# Side-chain replacements in a nanobody against FliS

The target was the flagellar export chaperone FliS from Micrococcales: MSASPARLLVMLYDRLLLDLARAQTAQQSESWEVARENLLHAQDIIGELAGSLNVDAWDGAQNLLGIYNYTGTALMNANIYRNVELTRECITILEPLRQSWHDAAAQPLASAPIGHLGTLA

The starting nanobody, numbered sequentially along its chain, was: QVQLQESGGGLEQPGGSLRLSCATSGVISGFAFVGWYRQAPGKQRELVATFTRNGIFFYADFVEGRFTISRDNAKNTVYLQMNGLRPEDTAVYYCHAVRDYLGDDDDNEYWGQGTQVTVSS

All structures and outcomes here were computed, and none was measured in an experiment.

Trial 1. Replacing I with F at position 56 in CDR2 and G with Y at position 103 in CDR3 gave a large predicted loss. I56 had rested against the target's D44 and I45, while G103 had no lasting contact. Both replacements added bulky rings, but the variant could not be placed reliably on FliS, so the cause remained uncertain.

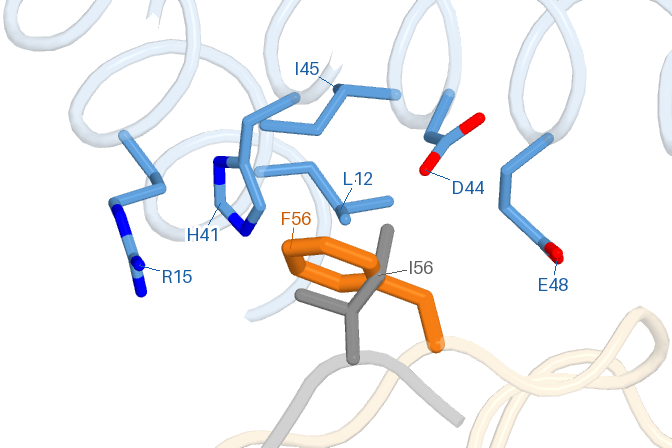
I to F at position 56 near the target's D44 and I45, with the old side chain gray, the new one orange and target residues blue. Dashes in these pictures mark polar contacts in a single prediction; the description keeps to bonds found in a majority of the models.

Trial 2. With F to I at position 58 in CDR2, plus Y to W at 101 and D to N at 104 in CDR3, computed binding went down. The smaller I58 still met the target's M11 and L12 but no longer reached R15. The tryptophan added contact with the target's L12 but lacked the tyrosine's hydrogen bond to the backbone of L49. Either loss could have mattered, whereas position 104 stayed out of the interface.

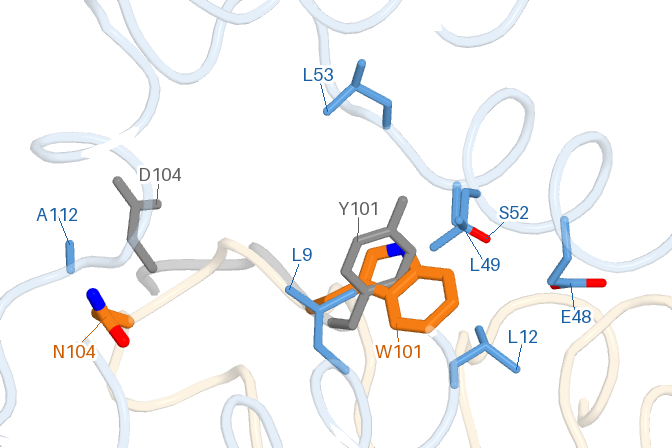
Y to W at position 101 and D to N at 104, with the target's L9, L12, L49 and S52.

Trial 3. N to G at position 54 in CDR2 and D to R at position 100 in CDR3 produced a better predicted binder. Glycine gave up the asparagine's side-chain contacts with the target's E48 but kept the backbone hydrogen bond, suggesting that the side chain was dispensable. D100 had only grazed the target's S52, while the longer R100 lay against the target's N54. This variant became the parent, the design on which further replacements were made.

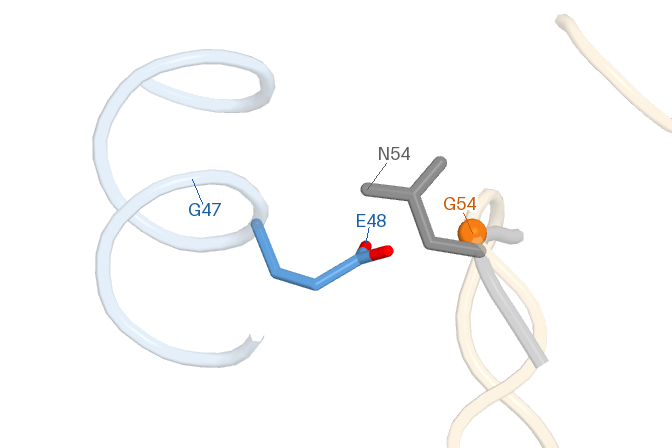
N to G at position 54, beside the target's G47 and E48.

Trial 4. Three replacements, V to I at position 34 in CDR1, Y to L at 101 and L to G at 102, were together predicted to improve binding. L101 kept contact with the target's L9 and S52, and a hydrogen bond between its backbone and that of S52 replaced the tyrosine's bond to L49. G102 surrendered the leucine's contacts with the target's L9, W58 and W101, and position 34 remained out of contact. A flexible glycine may have helped the loop settle against S52. All three were carried forward.

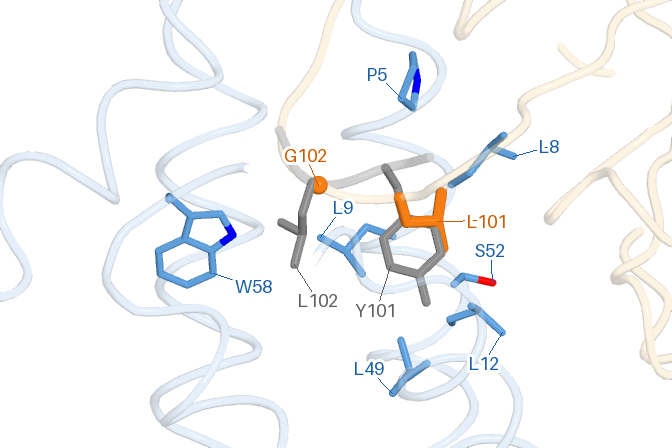
Y to L at position 101 and L to G at 102, with the target's L9, S52 and W58.

Trial 5. Computed binding fell sharply with T to N at position 50 in CDR2 and E to Q at position 109 in CDR3. E109 had hydrogen-bonded to the target's S4 and leaned on P5, and T50 had brushed L8 and M11. Neither new amide held a contact. The nanobody shifted, also losing the hydrogen bond from its T52 to the target's E48.

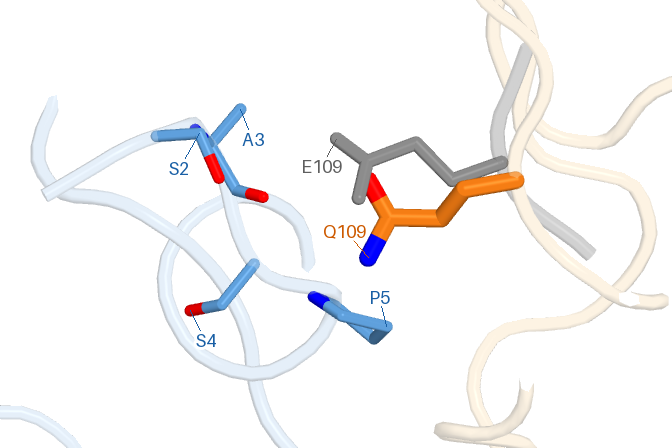
E to Q at position 109, near the target's S4 and P5.

Trial 6. F to Y at position 58 with E to H at position 109 was expected to hurt considerably. Y58 kept the target's M11 but lost L12, perhaps because a hydroxyl suited that nonpolar patch poorly. H109 still touched the target's P5 but made no hydrogen bond to S4. The pose moved, and the nanobody's V98 came away from P5.

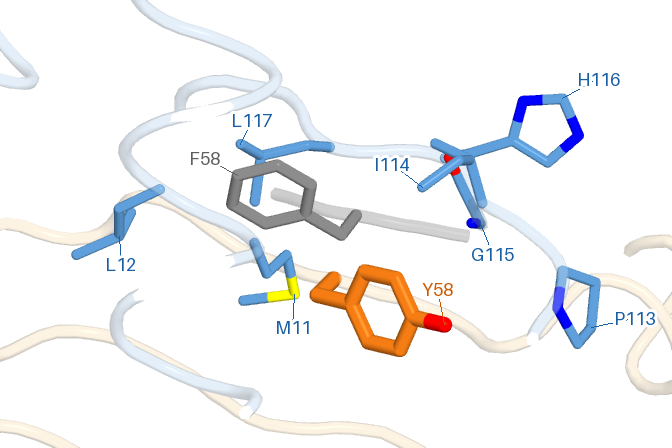
F to Y at position 58, with the target's M11 and L12.

Trial 7. Changing F to L at position 33 in CDR1 and L to E at position 101 made a much poorer predicted binder. In the parent, F33 covered the target's L8 and L12, and L101 met L9. A smaller side chain and a charged one would plausibly suit these leucines less well, though no dependable pose emerged to show it.

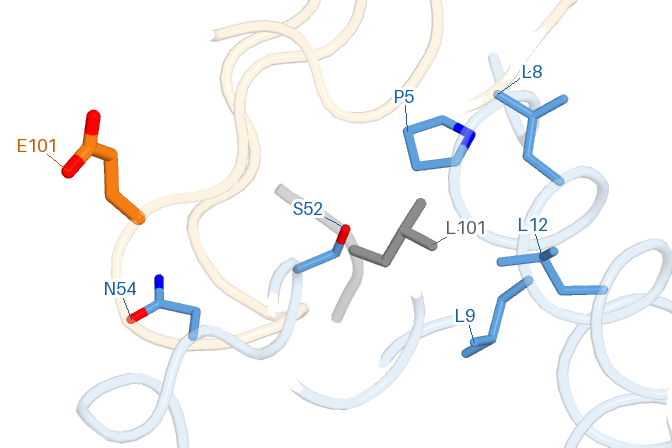
L to E at position 101 near the target's L9 and S52, with the variant laid onto the parent's pose.

Trial 8. F to Y at position 33 and L to Y at position 101 were predicted to impair binding severely. The nanobody landed on another part of FliS, where Y33 hydrogen-bonded to Q43 and N79 and Y101 only skimmed E37. These new contacts apparently did not make up for leaving the target's L8, L9 and L12.

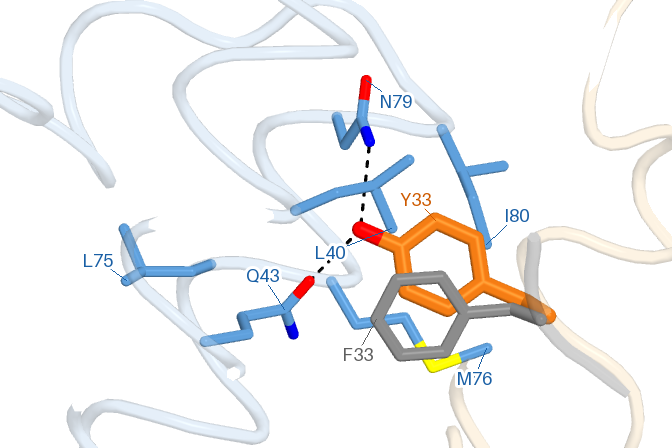
F to Y at position 33 near the target's Q43 and N79, with the parent laid onto the new pose.

Trial 9. A large predicted loss followed T to I at position 50, L to I at 101 and G to I at 103. The isoleucines all found nonpolar partners on the target: L8, the L9 and L49 pair, and W58, respectively. However, position 101 lost its backbone hydrogen bond with the target's S52, and the nanobody's E109 left P5. Isoleucine branches close to the backbone and may have constrained the loop.

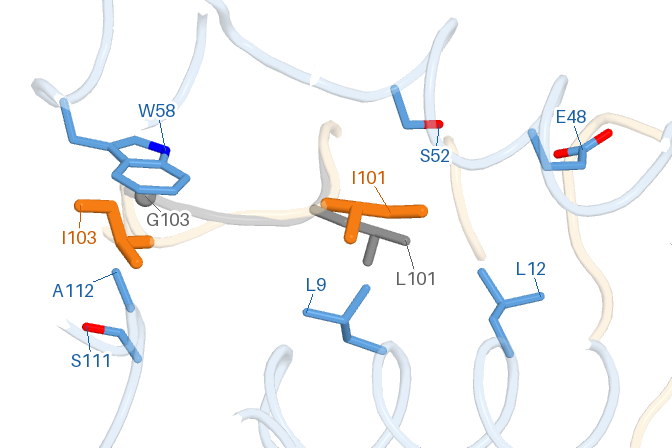
L to I at position 101 and G to I at 103, with the target's L9, S52 and W58.

Trial 10. Computed binding went up with F to P at position 57 in CDR2 and R to N at position 100. Position 57 had no lasting contact before or after. N100 stayed against the target's N54 without the arginine's hydrogen bond to the backbone of L53, and the nanobody's F33 gained contact with the target's M11. Proline may have steadied CDR2, but the contacts did not clearly explain the gain. The variant became the parent.

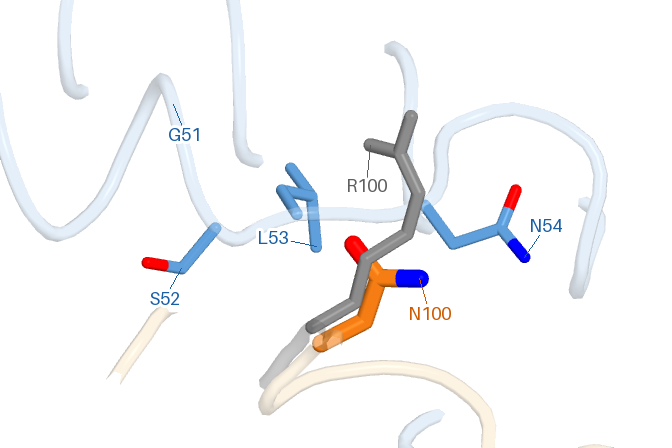
R to N at position 100, beside the target's L53 and N54.

Trial 11. R to M at position 53 in CDR2, paired with L to V at position 101, sent computed binding far down. R53 had hydrogen-bonded to the target's E48, G51 and S52, and L101 had touched P5, L9 and S52. Methionine lacks arginine's polar tip and valine is shorter than leucine, but without a trustworthy pose neither could be blamed.

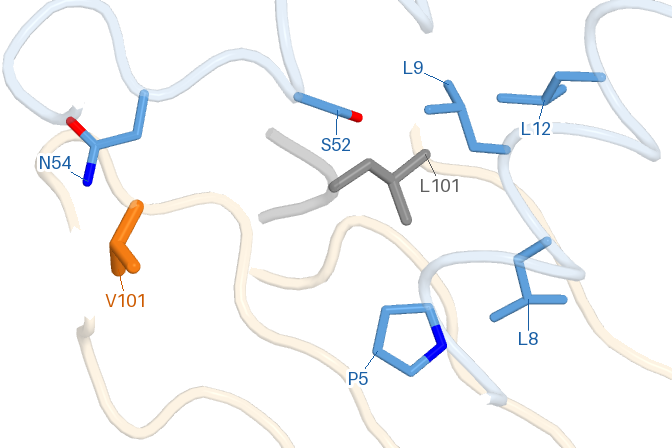
L to V at position 101 near the target's P5, L9 and S52, with the variant laid onto the parent's pose.

Trial 12. L to A at position 101 and G to L at position 102 gave a poorer predicted binder. Alanine preserved the backbone hydrogen bond with the target's S52 but lost P5 and L9. L102 reached the target's L9, L53, W58 and W101, while the nanobody's F33 and L47 both lost M11. The backbone bond and a larger neighbor seemed insufficient to stand in for leucine at 101.

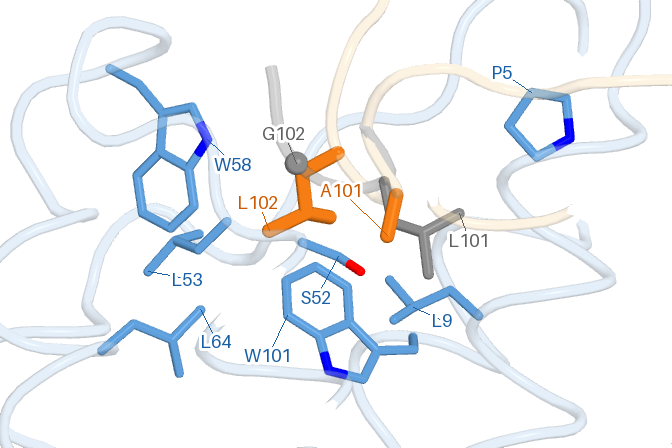
L to A at position 101 and G to L at 102, with the target's L9, S52, L53 and W58.

Trial 13. The replacements V to P at position 98 in CDR3 and E to Q at position 109 were expected to hurt a great deal. P98 retained the target's L8 but lost P5. Q109 touched P5 without bonding to S4, possibly because a neutral amide accepts hydrogen bonds less strongly than a carboxylate. Both thus gave up contacts near the target's N-terminus.

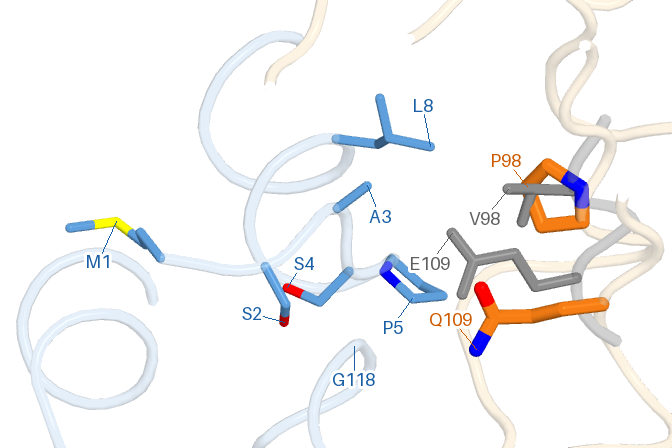
V to P at position 98 and E to Q at 109, with the target's S4, P5 and L8.

Trial 14. F to L at position 33, T to Q at 50 and G to S at 102 brought a steep predicted loss. In a different pose, L33 met only the target's L12, where phenylalanine had also covered L8 and M11. Q50 hydrogen-bonded to the target's R15 and S102 to the backbone of S52, but these bonds apparently could not offset the rearrangement.

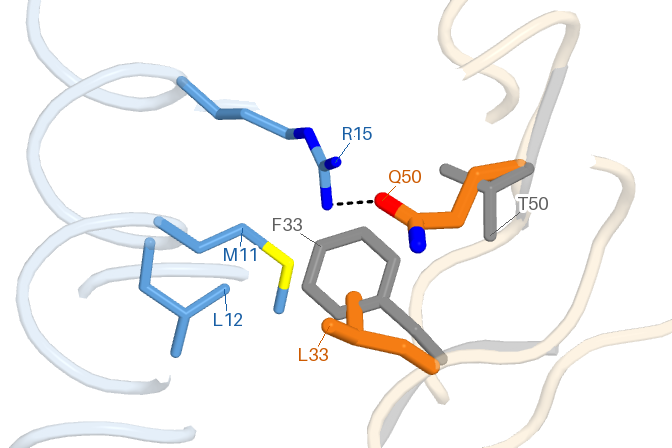
F to L at position 33 and T to Q at 50 near the target's M11, L12 and R15, with the parent laid onto the new pose.

Trial 15. Combining G to L at position 54, L to Y at 101 and E to R at 109 was predicted to impair binding heavily. L54 kept the backbone bond to the target's E48, and Y101 hydrogen-bonded to L49, S52, N54 and Y68. R109 bonded to the backbone of the target's A3 instead of to S4. The pose shifted, separating the nanobody's F33 from M11 and its I56 from D44, which may have outweighed the additions.

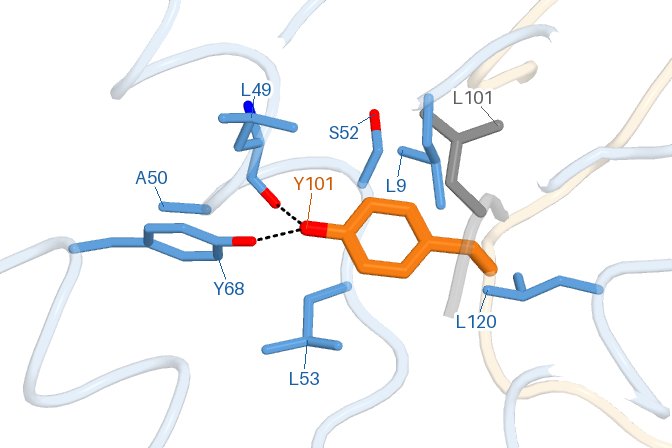
L to Y at position 101, among the target's L9, L49, S52 and Y68.

Trial 16. With T to Y at position 50 and E to D at position 109, the design was a far poorer predicted binder. It adopted another pose, with Y50 against the target's G72, T73 and M76, and D109 just grazing R36. The ring may have been too large for threonine's place beside the target's L8 and M11, or aspartate too short to reach S4.

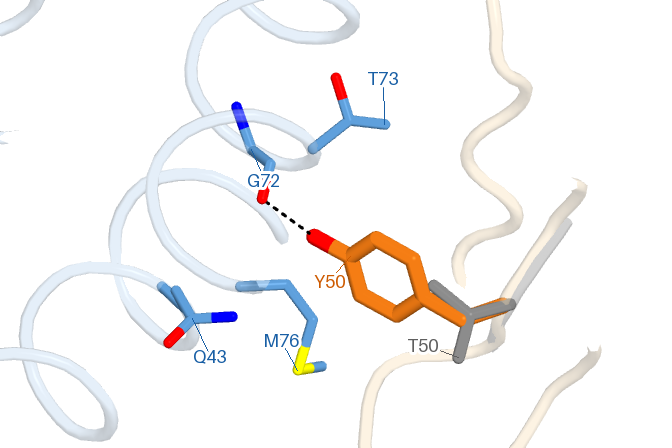
T to Y at position 50 near the target's G72, T73 and M76, with the parent laid onto the new pose.

Trial 17. R to D at position 53 and G to F at position 102 left computed binding essentially unchanged. D53 lost the arginine's hydrogen bonds and hardly met the target's E48, a like charge. F102 nestled among target residues including L9, L53, W58, L64, Y68 and W101, while the nanobody's L101 lost P5. Gains and losses may have canceled, and the parent was retained.

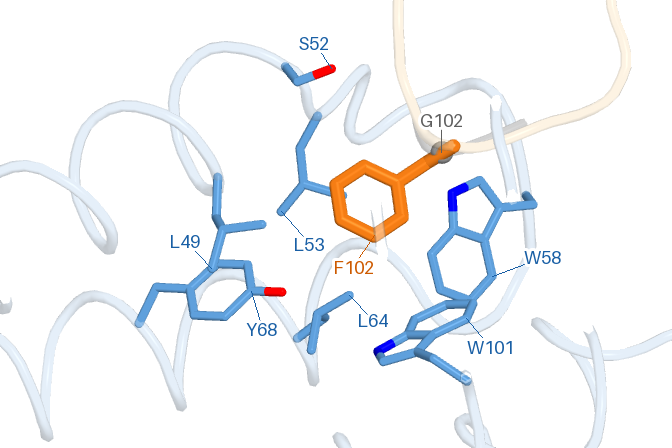
G to F at position 102, among the target's L53, W58, L64, Y68 and W101.

The best design came from trial 10 and was a far better predicted binder than the start, with a confidently modelled interface. It carried I34, G54, P57, N100, L101 and G102: QVQLQESGGGLEQPGGSLRLSCATSGVISGFAFIGWYRQAPGKQRELVATFTRGGIPFYADFVEGRFTISRDNAKNTVYLQMNGLRPEDTAVYYCHAVRNLGGDDDDNEYWGQGTQVTVSS

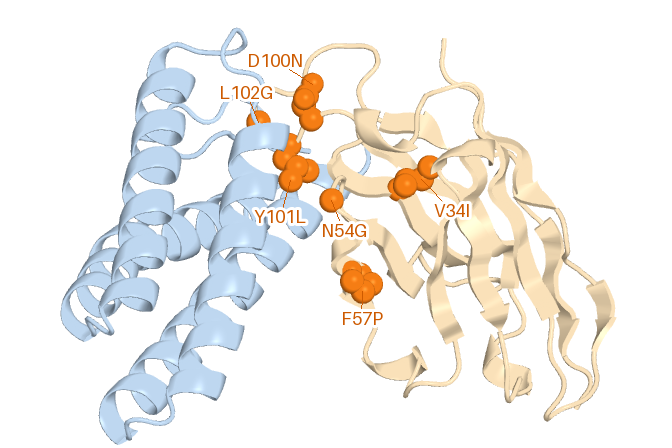
The final complex, with the target pale blue, the nanobody pale orange and side chains that differ from the start as orange spheres.

Because replacements always came in groups, the preferences at individual positions are inferences. The predictions favored nonpolar cover for the target's helical patch of P5, L8, L9, M11 and L12, supplied by the nanobody's F33, framework L47, F58, V98 and L101. Phenylalanine suited 33 and 58, and leucine at 101 combined that cover with a backbone hydrogen bond to the target's S52.

Around this patch, the favored design used E109 to bond to the target's S4, T52 and the backbones of R53 and G54 to hold E48, and I56 to lie across D44 and I45. Its N100 and D105 met the target's N54. Glycine served at 102, although phenylalanine there and aspartate at 53 were tolerated together.

The predictions argued against replacing E109, enlarging the small T50, or exchanging either phenylalanine for tyrosine or an aliphatic residue, since every variant with such a change fared worse. They also disfavored trading leucine at 101 for a smaller, charged, aromatic or beta-branched side chain. Extra contacts were of little predicted value when the existing hold on the target's helices slipped.